# Point mutations in a minibinder against an isoleucine patch superfamily protein

The target is a carbonic anhydrase or acetyltransferase of the isoleucine patch superfamily.

Target sequence: MTPSRFTLDGISPEIHPEAWVAPGAVLIGAVTLAAHANIWFNCTLRADNNTITIGERTNIQDGTIIHVNAGAAFAARIGADVTVGHAAIIHACTLHDRAFVGMGAIVLDGAIIEPGGMLAAHSTLPPGKRIGPDELWMGSPARLVRVMDAAEQALRAATAPHYVALAARYRRGLQPS

Starting binder sequence: SDADDAKVRPVVETKKDGDKKTIIVRFLNAAGQVVLTVTINTDADGNVYITPKPNPNVPKDPAVLRRASIFLV

Predicted complex (target, then binder):
């Protein structure tokens, strides 16, 4: 088994016992995972000159890269019930509770997604930009499309608890062949 | 386009049966026909299942598909 957690300069990932980290994911340095956080296959979370924090019940889907930059504003701060879709790039930014980052999206240094805000698949949130609460942004560079209605908010909100249950299934049932 | 996406109006209905919960989201085209239904079921154990079901009797609608697909993972 290839090692998946690395201590760098005496600093090790802190993983809650109820969190789940899939095979092939690599966690380096000052990474903190809260209860029921679930990190999927082949993710890289590299906290070598700042911290990465992942809140409760957040899913970081397959192939996503999370990195940081030096300076107080450039930790990667990810709240509770956040969804980060497959193959995203999350760089030195803040994703508040219930934020949603679509697959293949890029969030850059100092950007903020407020609670319930959403960046669509294959979109880029440029440095320092802010997605407001329950706002949907799309494109590269991303622009505000609309404030999500109740139906869209329900769809956005369903993924995190779905992934918590899915991770529990994988934790119990995934075996090498 | 973004302008076409704004014309799509999803509607939501929530049903509870004891500990079970069902949220039904219907995506309508401009004619008011249901193009896609997405059902979010929470079972008694708290497990959440998301089931998209296209309406086979209505032509595909690119605006509906774009608007819905950003949530389906």
């Amino acid at each position: 088994m290839t090692p998946s957690r690395f201590t760098l300069d005496g600093i090790s990932p802190e993983i809650h016992p109820e969190a789940w980290v899939a095979p092939g994911a690599v966690l380096i340095g000052a990474v903190t995972l809260a209860a029921h956080a679930n990190i999927w296959f082949n993710c890289t979370l590299r906290a070598d000159n700042n911290t990465i924090t992942i809140g409760e019940r957040t899913n970081i889907q397959d192939g996503t890269i999370i990195h940081v930059n030096a300076g107080a504003a450039f930790a990667a701060r990810i709240g509770a019930d956040v969804t980060v879709g497959h193959a995203a790039i999350i760089h030195a930014c803040t994703l508040h509770d219930r934020a949603f980052v679509g697959m293949g999206a890029i969030v850059l240094d100092g950007a903020i997604i407020e609670p319930g805000g959403m960046l669509a698949a294959h979109s880029t949130l440029p440095p320092g930009k802010r997605i407001g609460p329950d706002e949907l942004w799309m494109g590269s560079p991303a622009r505000l499309v609309r404030v999500m209605d109740a139906a869209e908010q329900a769809l956005r909100a369903a993924t995190a608890p779905h992934y918590v249950a899915l991770a529990a299934r994988y934790r119990r049932g995934l075996q090498p062949s | 386009s973004d302008a076409d996406d704004a014309k799509v109006r999803p509607v939501v209905e929530t049903k509870k049966d004891g500990d079970k919960k069902t949220i039904i989201v219907r995506f309508l085209n401009a004619a008011g026909q249901v193009v896609l239904t997405v059902t979010i079921n929470t079972d008694a154990d708290g497990n959440v299942y998301i089931t998209p079901k296209p309406n086979p009797n209505v032509p595909k609608d690119p605006a509906v598909l774009r608007r819905a697909s950003i949530f389906l993972v």

All structures and binding outcomes described here are computed predictions, not laboratory measurements.

## F71M

The first candidate carries F71M and is a poorer predicted binder than the starting design, which remains the incumbent. F71, in the binder's second helix, rests against target residues M118, M148, E152, L155 and R156. Methionine keeps all of these contacts except R156, while binder V73 loses touch with target T159. A flexible chain, although nonpolar, probably fills this site less completely than a flat aromatic ring.

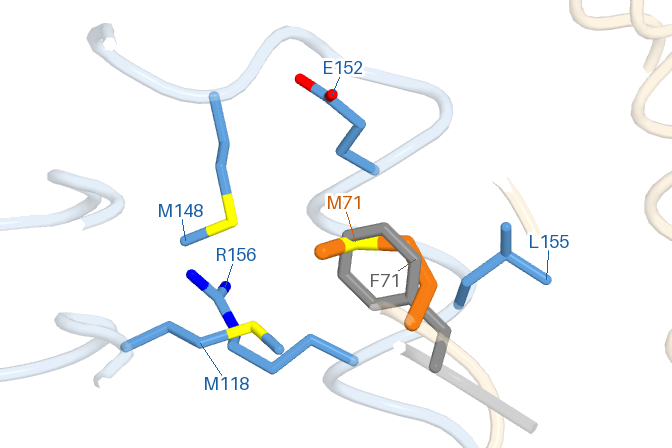
F71M, with the old side chain in gray, the new one in orange and target M118, M148, E152, L155 and R156 in blue. Here and below, any dashes link polar atoms that lie close in one sampled model; the discussion ignores those that don't recur across predictions.

## F71H

Predicted binding is reduced by F71H. The candidate cannot be placed reliably on the target, so the histidine's contacts are unknown. Histidine keeps a ring but is smaller and more polar than phenylalanine, which may suit the target's nearby methionines and leucine poorly.

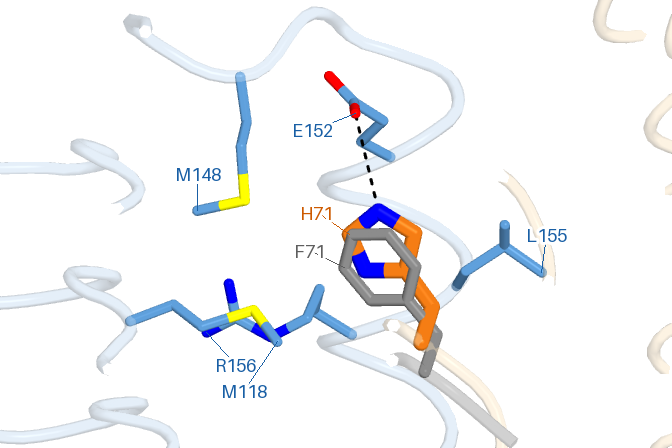
F71H beside target M118, M148, E152, L155 and R156.

## F71L

F71L gives a poorer predicted binder than the incumbent. Its bound arrangement is too uncertain to show which of the phenylalanine's contacts survive. Together with the methionine result, this suggests that hydrophobicity alone is insufficient here, and that size and shape also matter.

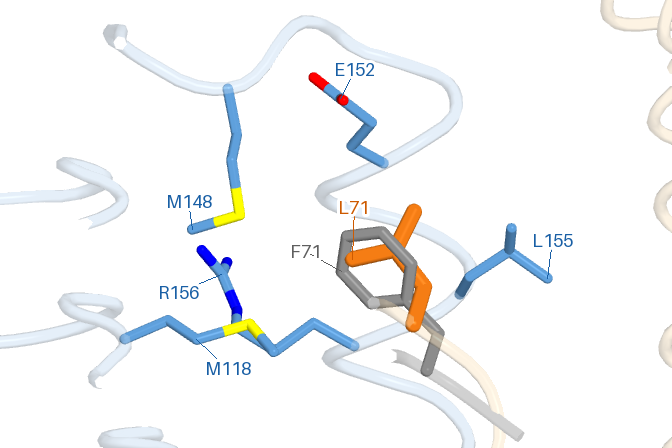
F71L with target M118, M148, E152, L155 and R156.

## I40M

With I40M, in the binder's third strand, predicted binding is reduced. Isoleucine lies against L155 and A158 on a target helix. Methionine retains both and also reaches target A154, but binder V48 loses its packing against target H162. The longer side chain may disturb the fit of the neighboring strand, outweighing the added contact.

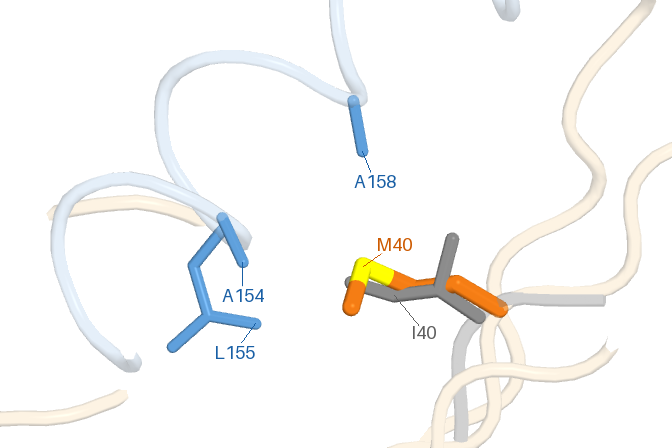
I40M next to target A154, L155 and A158.

## V12L

V12L improves predicted binding, and this candidate becomes the incumbent. In the binder's first strand, valine touches only target A151, whereas leucine spans A150 and A151. The small side chains of these helical alanines plausibly leave room for a longer aliphatic residue to bury more nonpolar surface.

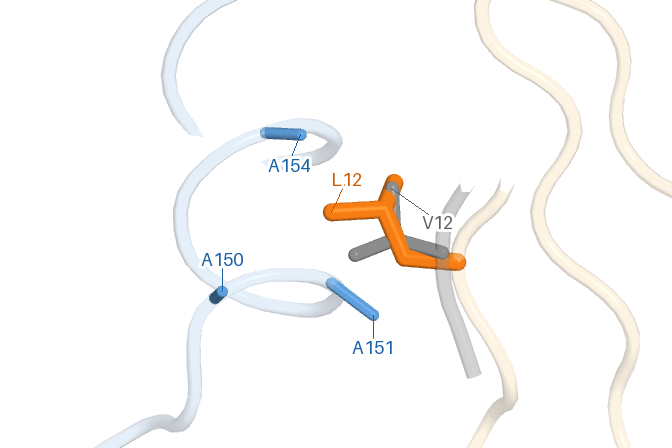
V12L near target A150, A151 and A154.

## R67A

On the V12L incumbent, R67A leaves predicted binding essentially unchanged and is not retained. R67, in the binder's second helix, forms a salt bridge with target E152 but also lies near the positively charged target R146. Alanine makes no persistent contact with the target. Removing an attraction and a repulsion together may leave little net effect.

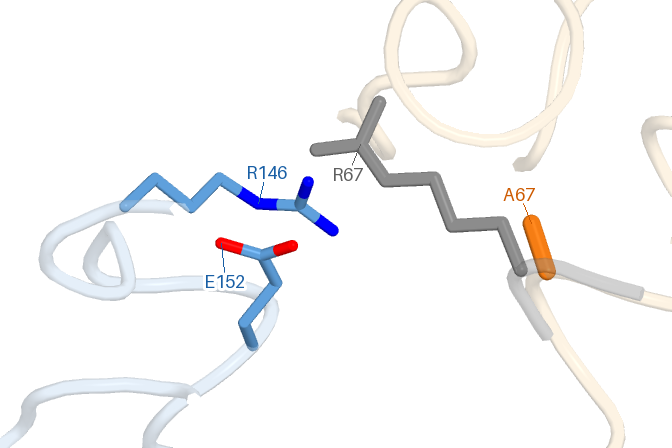
R67A with target R146 and E152.

## R9G

The R9G candidate is about as good a predicted binder as the incumbent, which stays in place. Arginine in the binder's first strand forms a salt bridge with target D149, which glycine only grazes. The ion pair seems to contribute little, as is common when water competes for the charged groups.

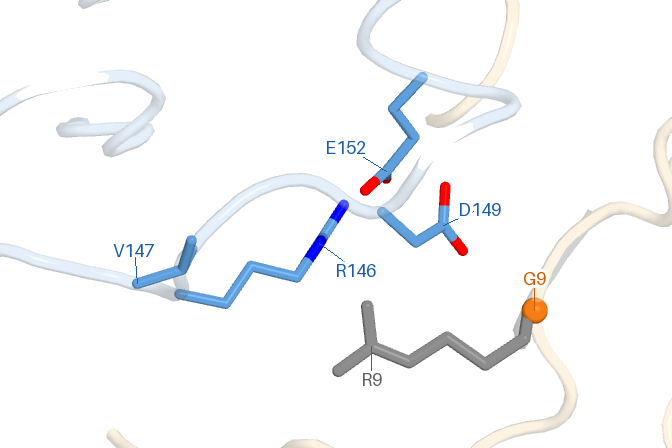
R9G alongside target R146, V147, D149 and E152.

## V48F

Predicted binding is reduced when V48F is introduced into the binder's fourth strand. Valine contacts target P161 and H162 and makes a backbone hydrogen bond to H162. Phenylalanine preserves these interactions and adds target A158, yet binder I40 separates from target L155, and binder N47 from target A165. The bulky ring may prop the sheet away from the target helix.

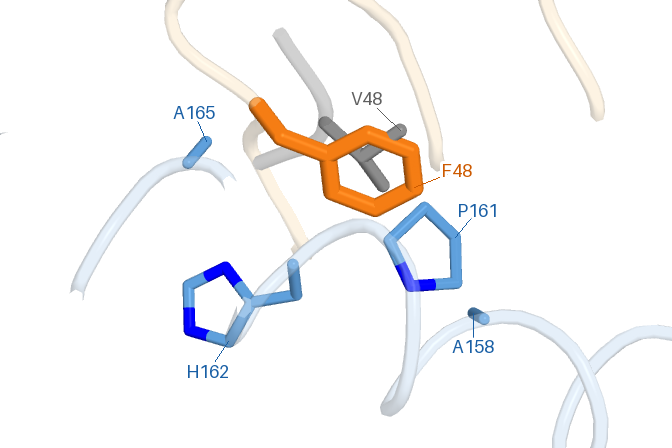
V48F facing target A158, P161, H162 and A165.

## F71K

F71K yields a far poorer predicted binder. No dependable model of the complex emerges to compare with the phenylalanine's contacts. Lysine would bring a positive charge among target M118, M148 and L155, and the cost of burying it is a likely explanation.

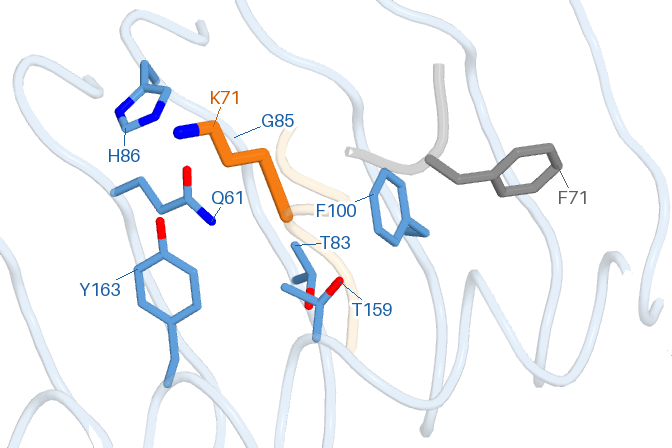
F71K, superimposed on the earlier design's pose, with target Q61, T83, G85, H86, F100, T159 and Y163.

## I50K

Predicted binding is greatly reduced by I50K. Isoleucine, in the binder's fourth strand, sits against target A158 and H162, while the placement of the lysine candidate is uncertain. A long, charged side chain is probably a poor substitute for a compact nonpolar one here, since neither target residue offers a negative charge.

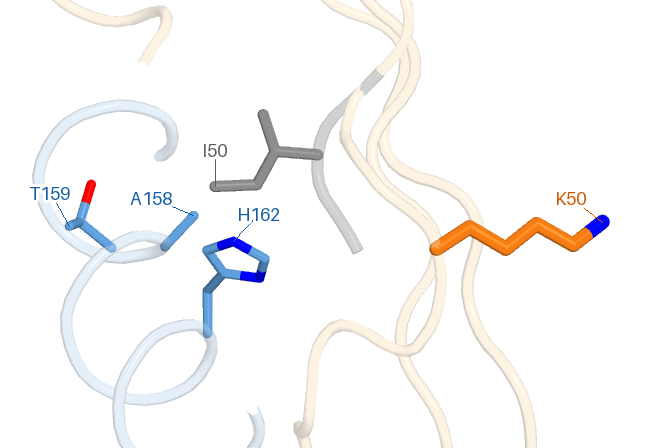
I50K, overlaid on the earlier design's pose, with target A158, T159 and H162.

## F71R

The F71R candidate is a much poorer predicted binder than the incumbent. Its position on the target is unresolved, so no arginine contacts can be assigned. As with lysine, the large loss suggests that the site's nonpolar character outweighs any chance of pairing with target E152. Repulsion from target R156 could also contribute.

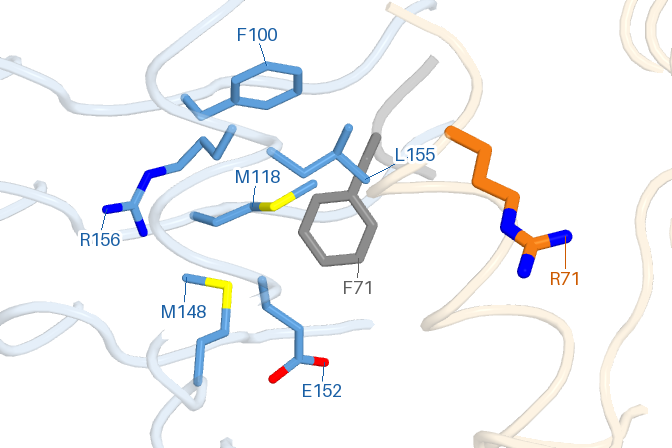
F71R with target F100, M118, M148, E152, L155 and R156.

## V25M

V25M, in the binder's second strand, sharply reduces predicted binding. In the incumbent, valine contacts target L155. Methionine touches both L155 and A151, while binder V38 loses its own contact with L155. Crowding around this target leucine is possible, but the modest contact changes do not explain so large an effect.

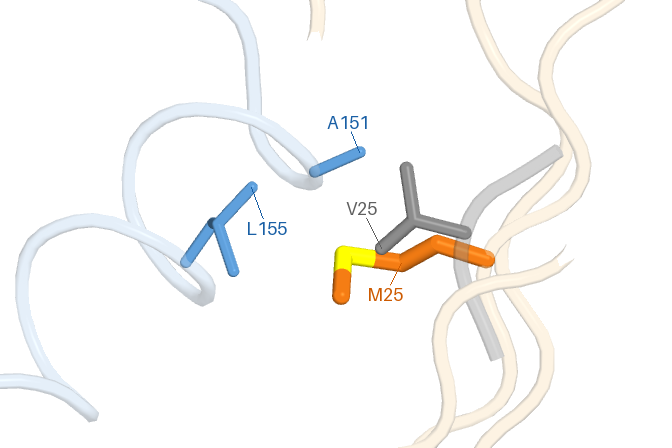
V25M beside target A151 and L155.

## I40W

With I40W, the design becomes a far poorer predicted binder. Isoleucine fits against target L155 and A158, whereas the tryptophan candidate has no reliable bound arrangement. Methionine is unfavorable here and the much larger tryptophan more so, which points to limited space between the binder's sheet and the target helix.

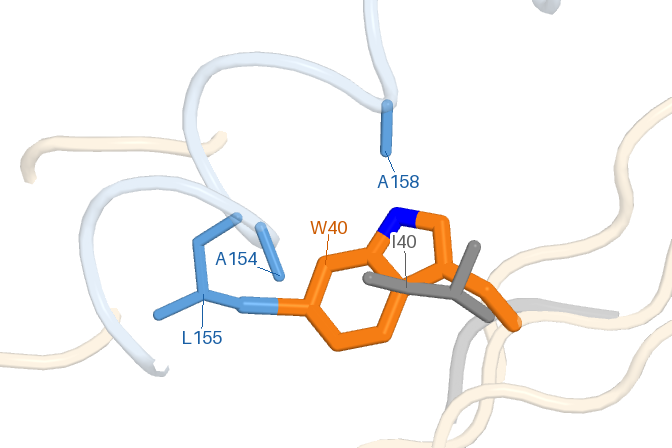
I40W with target A154, L155 and A158.

## P10L

P10L produces a better predicted binder and joins V12L in the incumbent. Both proline and leucine, in the binder's first strand, touch target A151, and binder R67 now also packs against target R146. The contacts alone leave the gain largely unexplained. Leucine may cover the alanine better, or it may regularize the strand, since proline lacks a backbone amide hydrogen and generally fits sheets poorly.

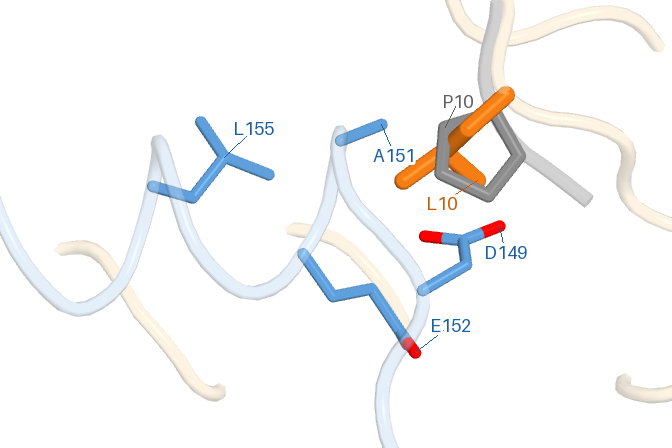
P10L near target D149, A151, E152 and L155.

## I50Y

Relative to the P10L+V12L incumbent, I50Y reduces predicted binding. Tyrosine keeps the isoleucine's contact with target H162 but gives up A158, and binder V73 exchanges target M103 for T159. Like lysine, tyrosine is longer and more polar than isoleucine, so both outcomes are consistent with a preference for a compact nonpolar residue.

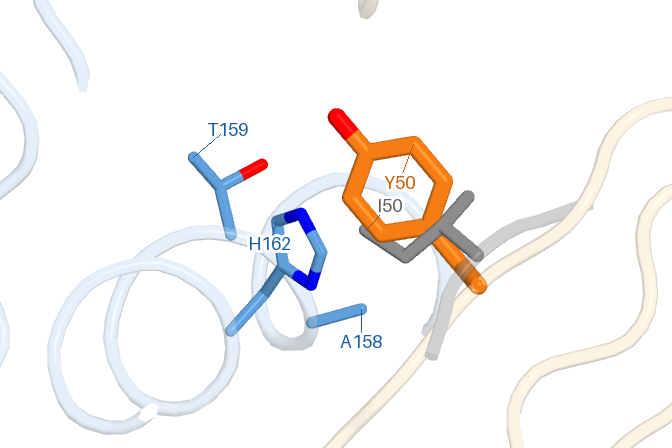
I50Y next to target A158, T159 and H162.

## F71L on the P10L+V12L background

Applied to the current incumbent, F71L again gives a poorer predicted binder. This time its contacts can be read: leucine keeps target E152 and L155 but loses M118, M148 and R156. Binder I70 also parts from target M118, and binder V73 from target Q61 and M103, although binder L10 gains target E152. The phenylalanine thus appears to bridge the target helix and the adjacent loops, helping to seat the binder's C-terminal end.

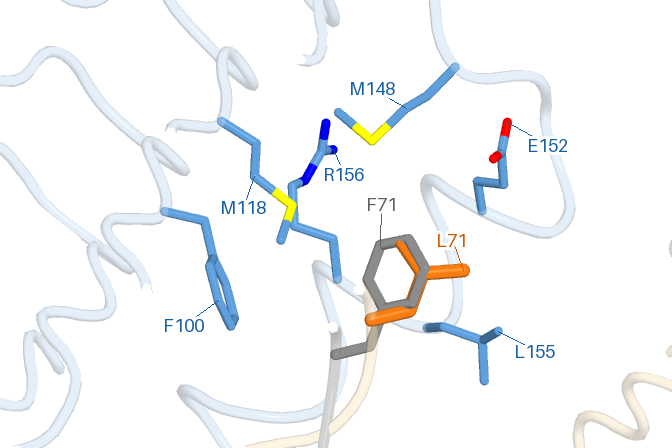
F71L among target F100, M118, M148, E152, L155 and R156.

## L72F

Predicted binding is improved by L72F, making P10L+V12L+L72F the incumbent. Leucine, in the binder's C-terminal loop, has no consistent target contact, and phenylalanine only brushes target M103. So marginal a contact does not account for the gain. The ring might steady the loop between binder F71 and V73, but that is speculation.

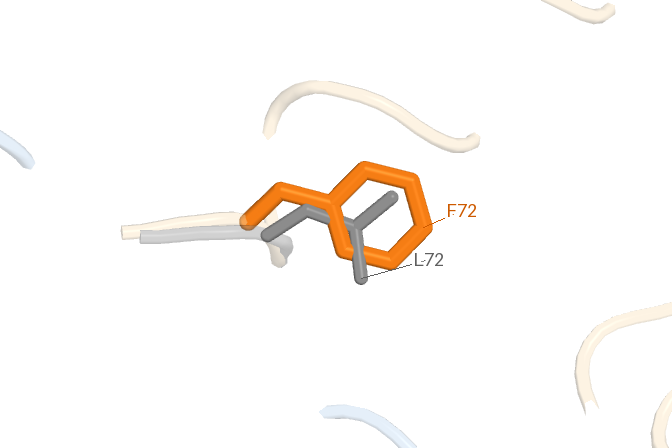
L72F, with no target residue near enough to be drawn.

## V38I

With V38I, predicted binding is effectively unchanged, and the mutation is not kept. Both side chains reach target L155 from the binder's third strand, and binder V73 gains a contact with target T159. The position appears to accommodate a slightly larger β-branched residue without benefiting from it.

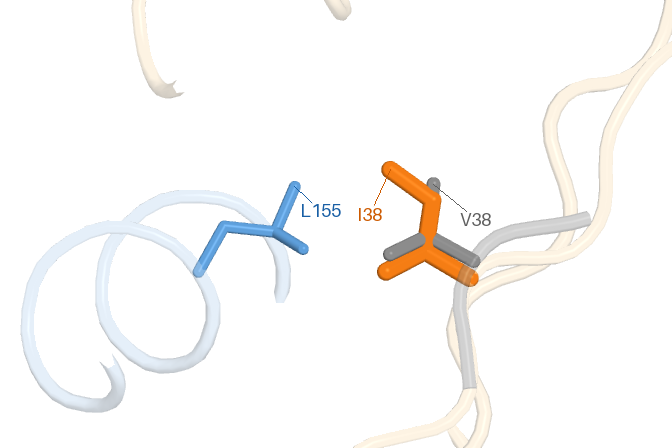
V38I beside target L155.

## P10L+V12L+L72F

The best design in the series carries P10L+V12L+L72F. It is a far better predicted binder than the starting design, and its interface is modelled with confidence.

Final binder sequence: SDADDAKVRLVLETKKDGDKKTIIVRFLNAAGQVVLTVTINTDADGNVYITPKPNPNVPKDPAVLRRASIFFV

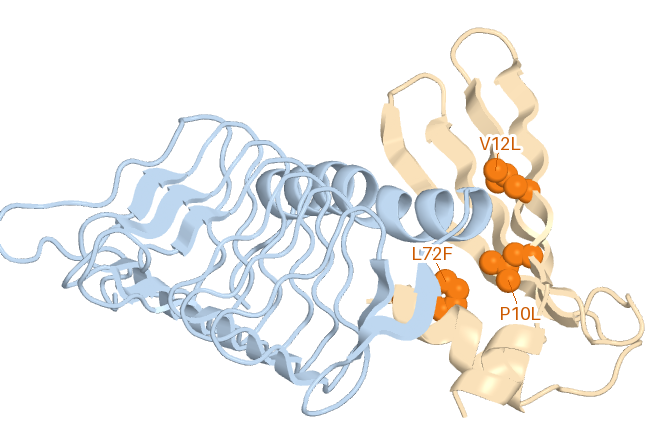
The whole final complex, with the target in pale blue, the binder in pale orange and the side chains changed by P10L+V12L+L72F as orange spheres.

## What the predictions favor

The predictions favor a closely fitting, nonpolar sheet laid along the target's helical stretch from A150 to A165. Leucines at binder positions 10 and 12 suit the end formed by target A150 and A151. Binder V25, F27, V38 and I40 gather around target L155, while binder V48 and I50 cover target A158, P161 and H162, with a backbone hydrogen bond from V48 to H162. Compact β-branched side chains fare best among those tried at positions 25, 40, 48 and 50, and position 38 accepts valine or isoleucine.

At the binder's C-terminal end, position 71 favors phenylalanine over every alternative tried, apparently because its ring fills the space between target M118, M148 and L155. Binder I70 adds nonpolar contacts with target M118, L136 and M138, and binder V73 touches target Q61 and F100 and makes a backbone hydrogen bond to Y163, though neither binder position is varied here. Phenylalanine is preferred to leucine at position 72 for reasons that remain unclear. The salt bridges of binder R9 and R67 each appear dispensable when removed singly.

The predictions argue against positive charge at binder positions 50 and 71, against smaller or more polar replacements for F71, and against longer or bulkier side chains at positions 25, 40, 48 and 50. In that part of the sheet, a residue can gain a target contact while its neighbors lose theirs, and predicted binding is reduced.